# Side-chain swaps in a nanobody directed at a RadC family protein

This site on a RadC family protein from Lactobacillaceae posed a mixed chemical problem. Hydrophobic side chains lay among acidic and basic ones, so a binder had to cover greasy surface without stranding charges or backbone polar groups. All structures and outcomes were computed, and changes in binding describe how a structure-predicting model rated each variant's interface.

Target sequence: MIKLREKIQTNGVTSLSNLELLVVLLGNGNKHINVAEIAHSIVTKYPNLDFSLQNLLDQQGIGLAQGCKIMAATELGSRKLESDVMPQKFNSLSEIAKHASNKIGFSKQEKLLALFLDSDNNIIFEKIMFIGTMDSATVHPRDIIREALSLSATQILIAHNHYSGRLIPSENDKKLTQRIEECCTIMGIKFIDHLIFSKNDFIKVNL

Starting nanobody: DVQLVESGGGLVQPGGSLRLSCAASESISDKDVMAWYRQGPGEQRELVAVIATGDRTEYADSVKGRFTISRDNAKNMVYLLMSNLRPEDTAVYYCNRGLYNPWGQGTQVTVSS

Computed backbone of the complex, before any changes:
């Protein structure tokens, strides 16, 4: 334990193996099983770290407290990774469009992406609101607005791709755009645009 | 930002033809997505024609077979050839780049007998 803490301090955390990381998280084993033996069992059985809490609790020597610590550590790692790839400050529609294209532009499924921005044009959250053929009855503005209010977002952009390759908006695309724009106006949220993508090409609906 | 200036509108009888022109202040290329939109009285602006990467063209169903979008990159021009015009084609027509661009003044097309 002390040697691993010193190794982190001297050589950085990336110098540790998965076994060594688990030893650090587990701390002191219990009186009957060495922590290194517990960590070895976990890494051997789950080499991709794809365990659930119940999987950990089924291991000899892991109680609820230790199992929860491991699950919390993996969740924090997942959240950090998502944060590191998420929002950049965008100064133009062109930059936002490139970001959206990377997320949905080449998808074989039609997706509706919502980008939620603050007043400084930072994307503070993004979400695939719908997967499948766009339909005004399927995508309701209230779901998008609820998310924006929850995040204190001041700006919204929506984007979707057409698997067919067609850039011309359908009647449903136009109706959805109008409904969302009206809701944003009432709620004091800036509706930036609705973008339609086909691979690298995109167009704004009518704003 | 590229300045886009629309021209070529006017009064025409049903069944007639017009060619709209869009002059760009900077070079345009076959990598640019260029488009024509229109806005009728009291209506929202709608997309009517697109010329995309590789000069692929698309048209709104209401104008398909009657309108032709083209471009001349050497002259920085985009065109909309409108034929067999109908009263419902009456609108202000705007040219734009597919990403964004400030809207120009547009050019009025009026189809009436």
């Amino acid at each position: 334990m002390i040697k691993l803490r010193e190794k982190i301090q001297t050589n950085g955390v990336t110098s540790l193996s998965n076994l060594e990381l688990l030893v650090v998280l587990l701390g002191n084993g219990n009186k009957h099983i060495n922590v290194a033996e517990i960590a070895h069992s976990i890494v051997t059985k789950y080499p991709n770290l794809d365990f659930s809490l119940q999987n950990l609790l089924d291991q000899q020597g892991i109680g609820l407290a230790q199992g929860c610590k491991i699950m919390a550590a993996t969740e924090l790692g997942s959240r950090k990774l998502e944060s590191d790839v998420m929002p950049q400050k965008f100064n133009s529609l062109s930059e936002i469009a490139k970001h959206a294209s990377n997320k949905i532009g080449f998808s074989k499924q039609e997706k509706l992406l919502a980008l939620f921005l603050d007043s400084d044009n930072n994307i503070i959250f993004e979400k695939i609101m719908f997967i499948g053929t766009m339909d005004s009855a399927t995508v309701h503005p209230r779901d998008i607005i609820r998310e924006a209010l929850s995040l204190s977002a001041t700006q919204i952009l929506i984007a979707h791709n057409h698997y067919s390759g067609r850039l011309i908006p359908s009647e449903n695309d136009k109706k959805l755009t109008q409904r969302i724009e009206e809701c944003c106006t009432i709620m004091g949220i800036k509706f930036i645009d609705h973008l339609i993508f086909s691979k690298n090409d995109f167009i704004k609906v009518n704003l | 930002d590229v300045q886009l200036v629309e021209s070529g509108g006017g009064l025409v009888q049903p069944g007639g033809s017009l060619r709209l022109s869009c002059a760009a202040s900077e070079s345009i290329s076959d990598k640019d997505v260029m488009a024509w939109y229109r806005q009728g009285p009291g209506e929202q602006r709608e997309l009517v024609a697109v010329i995309a990467t590789g000069d692929r063209t698309e048209y709104a169903d209401s104008v398909k077979g009657r309108f032709t979008i083209s471009r001349d990159n050497a002259k920085n021009m985009v065109y909309l050839l409108m034929s067999n015009l109908r009263p419902e084609d009456t609108a202000v027509y705007y040219c734009n780049r597919g990403l964004y661009n400030p809207w120009g003044q547009g050019t009025q097309v009026t189809v009436s007998s």

Residues are numbered sequentially along each chain, not by an antibody scheme. The site comprised a target strand (Asp201 to Lys204), its following tail (Asn206, Leu207), a loop (Gly165 to Pro169) and a helix (Leu93, Ser94). Every swap was made in the nanobody, on the best design so far, called the baseline.

## Ala35Trp/Glu58Met

Ala35Trp/Glu58Met ranked far worse than the starting nanobody, and no reliable complex emerged. In CDR2, Glu58 had lain along the target loop, hydrogen bonding to the backbone of Leu167 and Ile168, which methionine is poorly equipped to do. Tryptophan also added bulk where CDR1's Ala35 had only grazed target Ile203. Either swap could have been responsible.

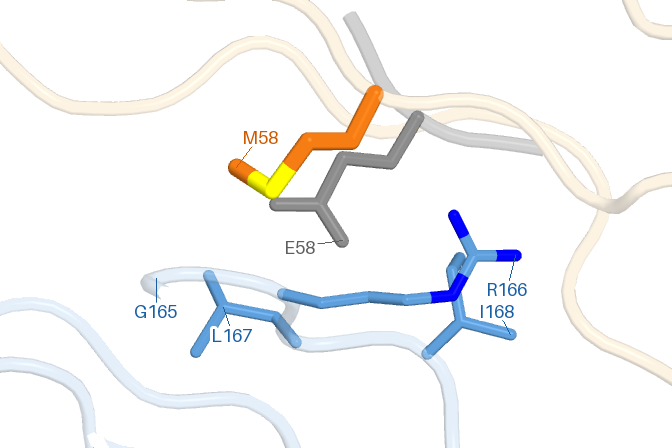
Glu58Met beside target Gly165 to Ile168, with the old side chain gray, the new one orange and target residues blue. In every panel, a dashed line is a polar contact in that particular model; some don't hold up in repeat predictions, and the text doesn't count them.

## Glu58Val/Leu99Tyr

Predicted affinity was much lower for Glu58Val/Leu99Tyr, whose placement was uncertain. Valine could not supply the glutamate's hydrogen bonds. In CDR3, Leu99 had rested against target Ser94 and Phe202, where a larger, more rigid tyrosine may have fitted poorly.

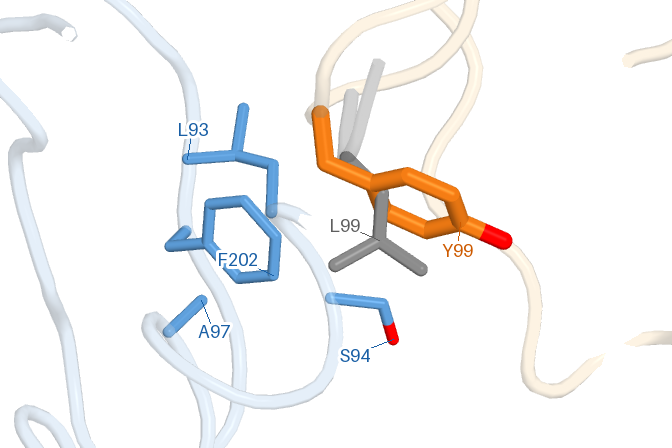
Leu99Tyr with target Leu93, Ser94, Ala97 and Phe202.

## Val33Glu

Val33Glu was predicted to diminish binding and gave no dependable pose. Val33, in CDR1, had packed against target Asp201, so the swap probably brought two repelling carboxylates together.

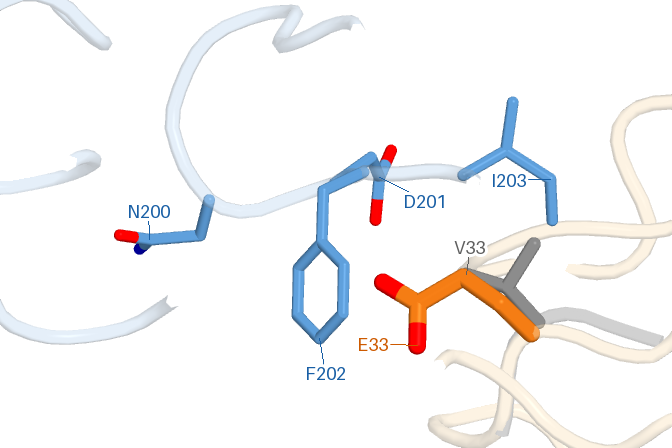
Val33Glu beside target Asn200 to Ile203.

## Ala52Tyr/Tyr100His

Ala52Tyr/Tyr100His ranked much lower, and the model could not place it with confidence. Both original residues had made only glancing contact, CDR2's Ala52 with target Leu167 and Asp201, and CDR3's Tyr100 with Ser94 and Lys204. A ring at position 52 may have been too large, although the histidine's effect could not be separated.

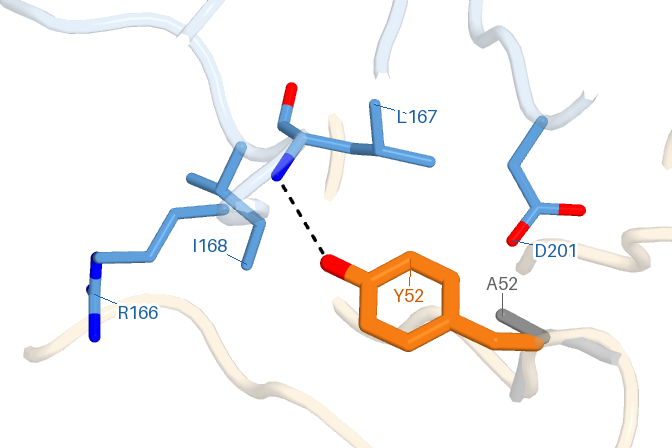
Ala52Tyr with target Arg166, Leu167, Ile168 and Asp201.

## Ala52Ile

Ala52Ile lowered predicted affinity. Isoleucine packed against target Leu167 more fully than alanine had, and binder Val50 reached target Ile168, while framework Trp103 lost contact with target Lys204. The added hydrophobic contact did not pay off, perhaps because branching near the backbone shifted the fit.

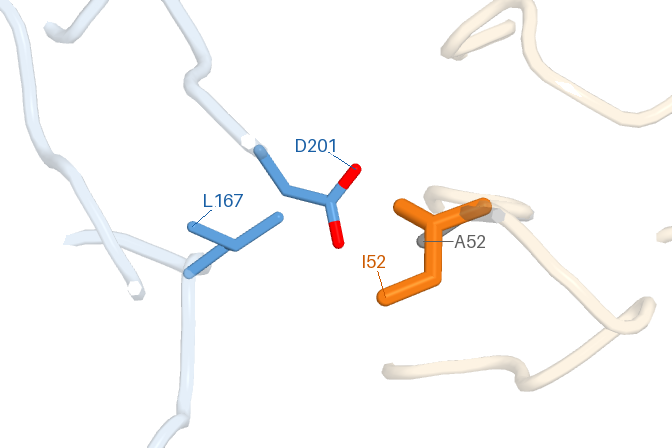
Ala52Ile with target Leu167 and Asp201.

## Gly98Ala

Gly98Ala left the ranking essentially unchanged, and the starting nanobody remained the baseline. This CDR3 glycine had skimmed target Phe202, Ile203 and Lys204, whereas alanine brushed only Phe202. There appeared to be room for a methyl group but little to gain from it.

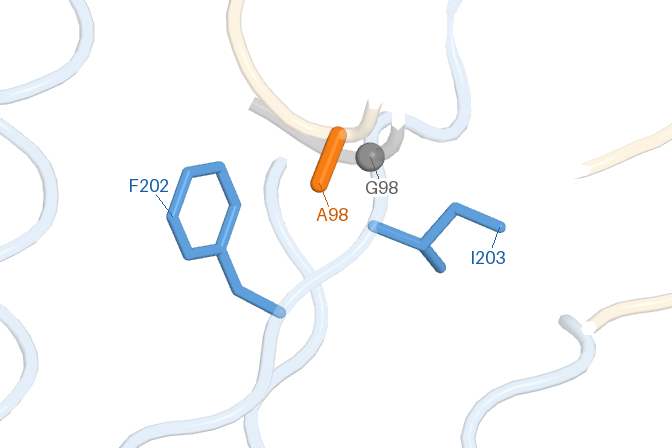
Gly98Ala with target Phe202 and Ile203.

## Lys31Gly/Tyr59Asp

Lys31Gly/Tyr59Asp was predicted to boost binding and became the baseline. In CDR1, Lys31 had made no lasting contact, while glycine came just within reach of target Asp201. In CDR2, Asp59 kept the tyrosine's backbone hydrogen bond to target Arg166.

Binder Val33 and Val50 gained packing on target Leu167 and Ile168, respectively, and framework Tyr37 and Trp103 lost their contacts with Lys204. A more flexible CDR1 or extra negative charge near Arg166 might have helped, but neither swap was tested alone.

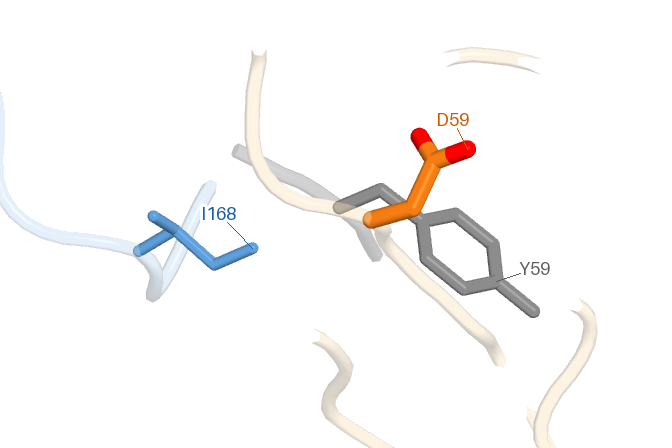
Tyr59Asp with target Ile168.

## Val50Glu/Leu99Phe

Val50Glu/Leu99Phe ranked far below the new baseline and had no well-defined pose. Glutamate put a charge where CDR2's Val50 had covered hydrophobic target Ile168. Phenylalanine enlarged a leucine already nestled among target Leu93, Ser94, Phe202 and Lys204. A buried charge and crowding were both plausible causes.

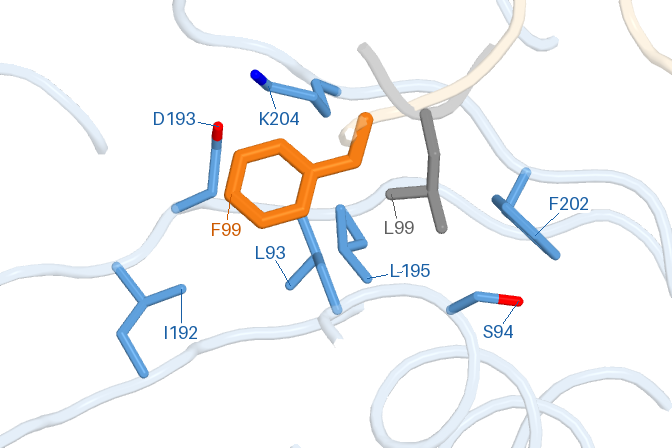
Leu99Phe, overlaid on the baseline pose, with nearby target residues including Leu93, Ser94, Phe202 and Lys204.

## Ile28Leu/Ala52Leu

Predicted affinity held about level with Ile28Leu/Ala52Leu, and the baseline was kept. Position 28, in CDR1, stayed off the target with either residue. Leu52 packed against target Leu167 and Asp201, which alanine had only grazed, but binder Arg56 lost its salt bridge to Asp201. The gain and loss may have cancelled.

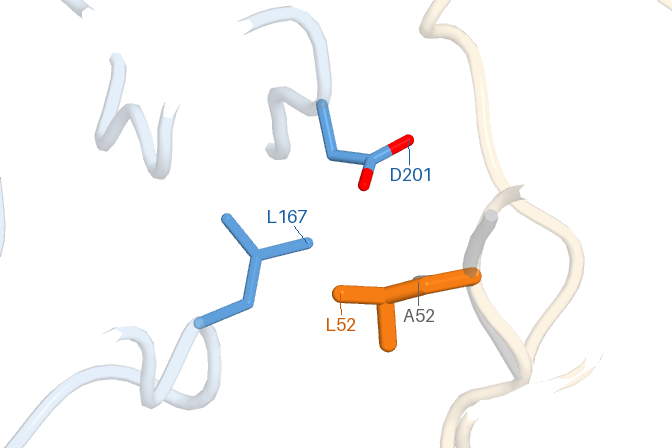
Ala52Leu with target Leu167 and Asp201.

## Tyr100Arg/Asn101Ser

Tyr100Arg/Asn101Ser ranked higher, and both swaps were carried forward. Tyr100 had leaned on target Leu93 and Lys204. Arginine instead lay along Lys204 and Leu207 and hydrogen bonded to the backbone of Asn206, a role suited to its long, polar-tipped chain. Binder Leu99 gained a backbone hydrogen bond to Lys204, while framework Arg45 left Leu207.

Neither residue at position 101 engaged the target steadily. Arginine was thus the likelier contributor, though its effect was not isolated.

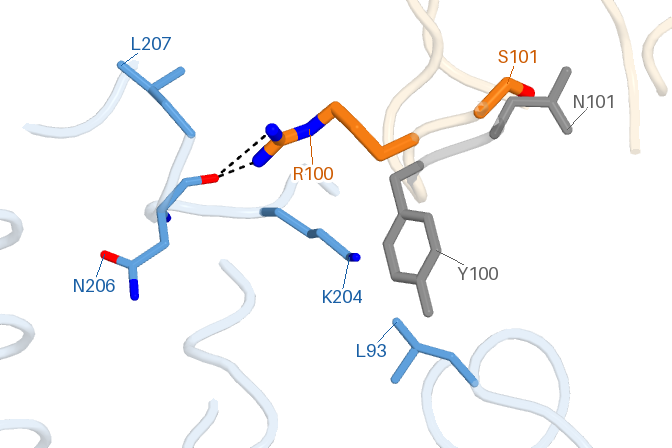
Tyr100Arg/Asn101Ser with target Leu93, Lys204, Asn206 and Leu207.

## Gly98Ala with Arg100 present

On this baseline, Gly98Ala again made no appreciable difference to predicted affinity and was not adopted. Alanine packed on target Phe202, but the backbone hydrogen bonds from binder positions 98 and 99 to Lys204 disappeared. Binder Leu99 left Leu93, and Arg100 left Leu207 and sat near the like charge of Lys204. The contacts did not explain why these losses cost so little.

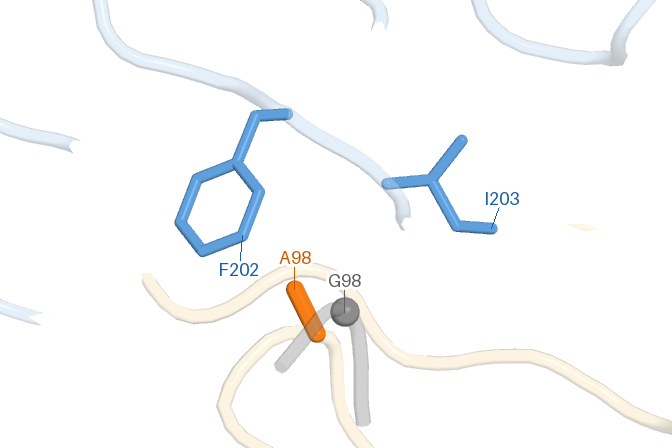
Gly98Ala beside target Phe202 and Ile203.

## Ala52Tyr/Arg100Thr

Ala52Tyr/Arg100Thr was predicted to diminish binding sharply, leaving no trustworthy pose. Tyrosine again added a ring where alanine sat against target Asp201. Threonine was probably too short to reproduce the arginine's contacts with target Lys204, Asn206 and Leu207.

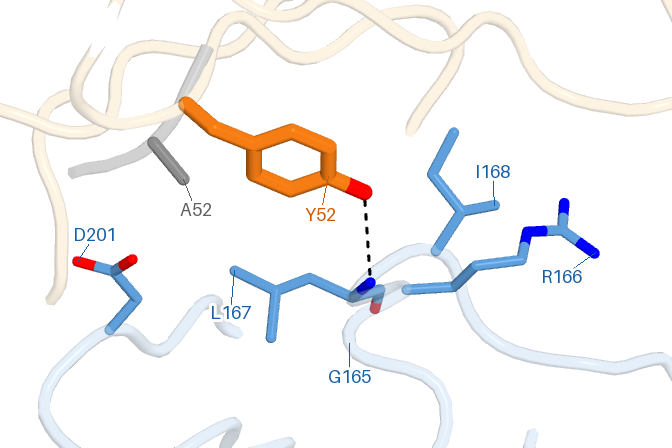
Ala52Tyr with target Gly165 to Ile168 and Asp201.

## Gly98Leu/Leu99Gln

Gly98Leu/Leu99Gln ranked worse. Leu98 packed on target Ile203, and polar Gln99 kept Phe202 but lost Leu93 and Ser94. Both backbone hydrogen bonds to Lys204 vanished, as did binder Arg100's contacts with the strand and tail, although Arg45 returned to Leu207. Together the swaps seemed to pull CDR3 out of position.

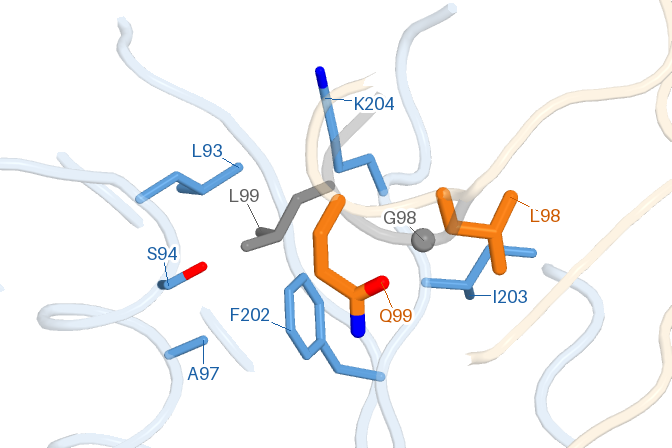
Gly98Leu/Leu99Gln with target Leu93, Ser94, Ala97 and Phe202 to Lys204.

## Arg56Lys/Gly98Asn

Predicted affinity was lower with Arg56Lys/Gly98Asn. In CDR2, lysine preserved the positive charge but not the arginine's salt bridge to target Asp201. Asn98, in place of glycine's backbone bond, hydrogen bonded to the backbone of Phe202 and Lys204 and packed on Phe202 and Ile203. Binder Leu99, however, moved from Leu93, Ser94 and Phe202 to Lys204 and Leu207. The new bonds apparently did not offset these disruptions.

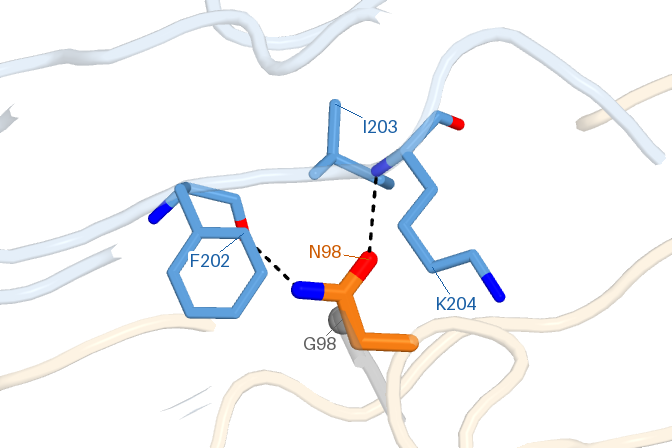
Gly98Asn with target Phe202, Ile203 and Lys204.

## Val33Ile/Ala52Leu

Val33Ile/Ala52Leu ranked far lower and could not be placed reliably. Both original side chains had packed against target Asp201, and both replacements were larger. Since Leu52 had been tolerated in an earlier design, the isoleucine or the combined bulk was the likelier problem.

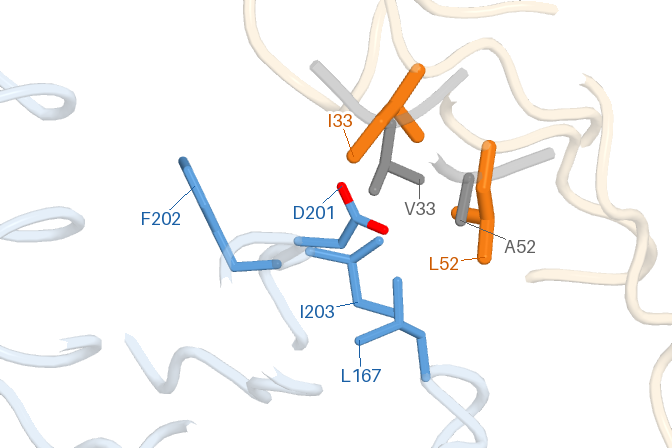
Val33Ile/Ala52Leu with target Leu167 and Asp201 to Ile203.

## Val33Ile/Thr53Arg

Predicted affinity dropped steeply with Val33Ile/Thr53Arg. Ile33 added packing on target Phe202, and CDR2's Arg53 formed a salt bridge with Asp201 in place of threonine's backbone and side-chain hydrogen bonds. Binder Trp103 reached Leu207, but Ala52 left Asp201, Leu99 left Ser94, and Gly98 lost its backbone bond to Lys204. Complementary charge seemed unable to make up for a poorer fit.

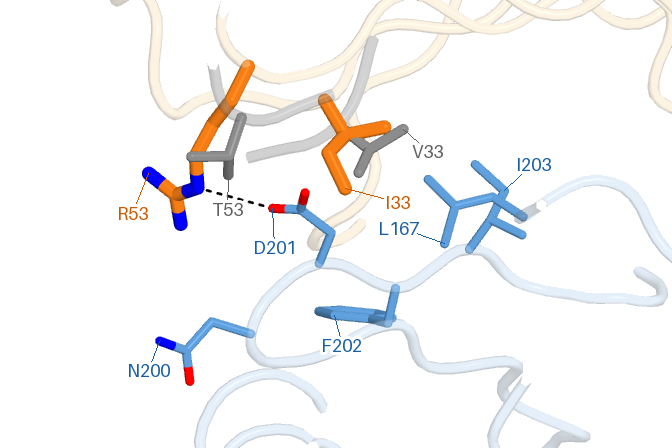
Val33Ile/Thr53Arg with target Leu167 and Asn200 to Ile203.

## Thr53Ser

Thr53Ser raised predicted affinity and joined the baseline. Serine made the same backbone and side-chain hydrogen bonds to target Asp201 as threonine, so the contacts did not account for the gain. Dropping a methyl group may have let the hydroxyl settle more comfortably.

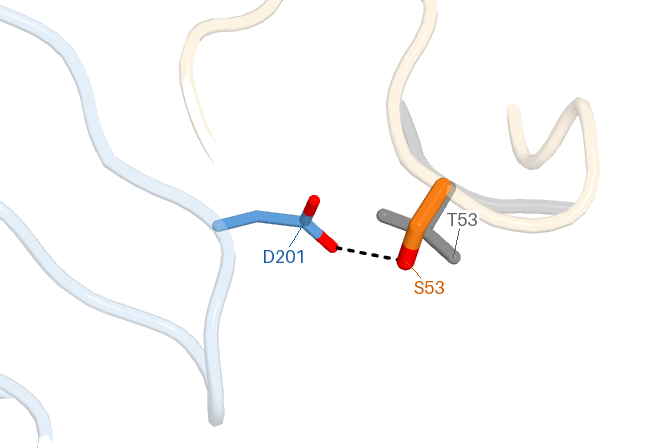
Thr53Ser with target Asp201.

## Arg56Thr/Leu99Asp

Arg56Thr/Leu99Asp ranked below the baseline. Threonine lost the arginine's salt bridge to target Asp201 and hydrogen bond to the Gly165 backbone. Asp99 kept Phe202 but gave up Leu93, Ser94 and the backbone bond to Lys204, consistent with a charge being ill suited to that largely hydrophobic patch.

Binder residues 31 to 33 also lost contacts with target Phe202 and Ile203. New packing by Val33 and Val50 on Leu167, and a salt bridge from Glu58 to Arg166, did not appear to compensate.

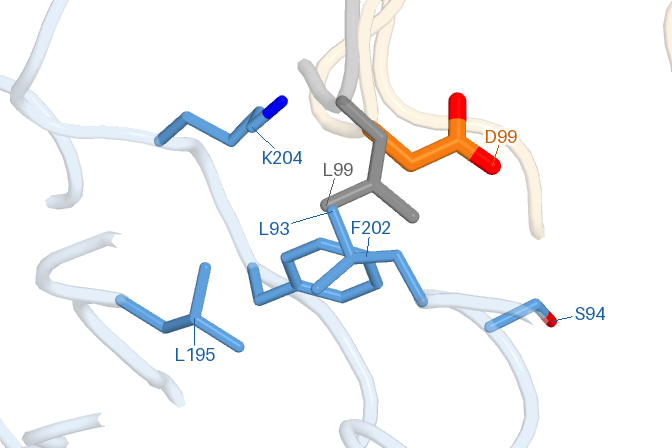
Leu99Asp with target Leu93, Ser94, Leu195, Phe202 and Lys204.

## The resulting design and the target's preferences

The best design carried Lys31Gly/Thr53Ser/Tyr59Asp/Tyr100Arg/Asn101Ser. It ranked far above the starting nanobody, and its interface was predicted with confidence.

Final nanobody: DVQLVESGGGLVQPGGSLRLSCAASESISDGDVMAWYRQGPGEQRELVAVIASGDRTEDADSVKGRFTISRDNAKNMVYLLMSNLRPEDTAVYYCNRGLRSPWGQGTQVTVSS

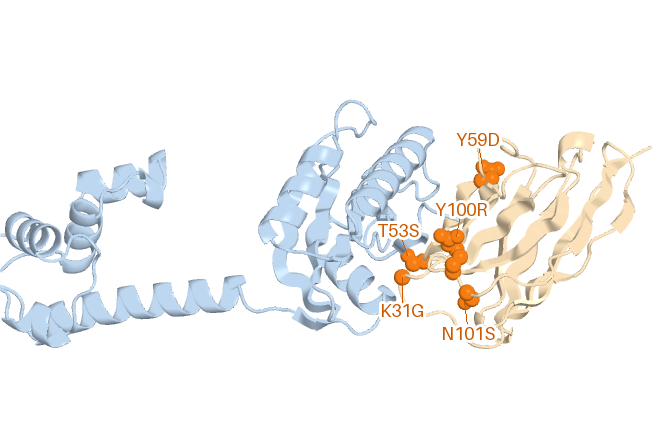
The final complex, with the target pale blue, the binder pale orange and side chains that differ from the start as orange spheres.

The predictions favored a binder that followed the target strand closely, with Gly31 bonding to the backbone of Phe202 and Gly98 and Leu99 to that of Lys204. Around target Asp201 they favored compact side chains (Val33, Ala52), a small hydroxyl (Ser53) and an arginine reaching in from position 56. Of the retained swaps, only Thr53Ser was shown to help on its own.

At the target loop, the favored arrangement had binder Leu47 and Val50 covering Ile168, Glu58 bonding to the backbone, and Asp61 pairing with Arg166. In CDR3, it had a medium-sized aliphatic residue, Leu99, against target Leu93 and Phe202, and a long polar one, Arg100, extending to Asn206 and Leu207.

The predictions argued against an acid at binder position 33 and isoleucine at 52. Less directly, since the swaps came in pairs, they disfavored extra bulk at 33 or 53, tyrosine at 52, a charge at 50, anything larger than alanine at 98, aromatic or polar residues at 99, and the loss of Arg56 or Glu58. Overall they favored small side chains and close backbone contact over added bulk.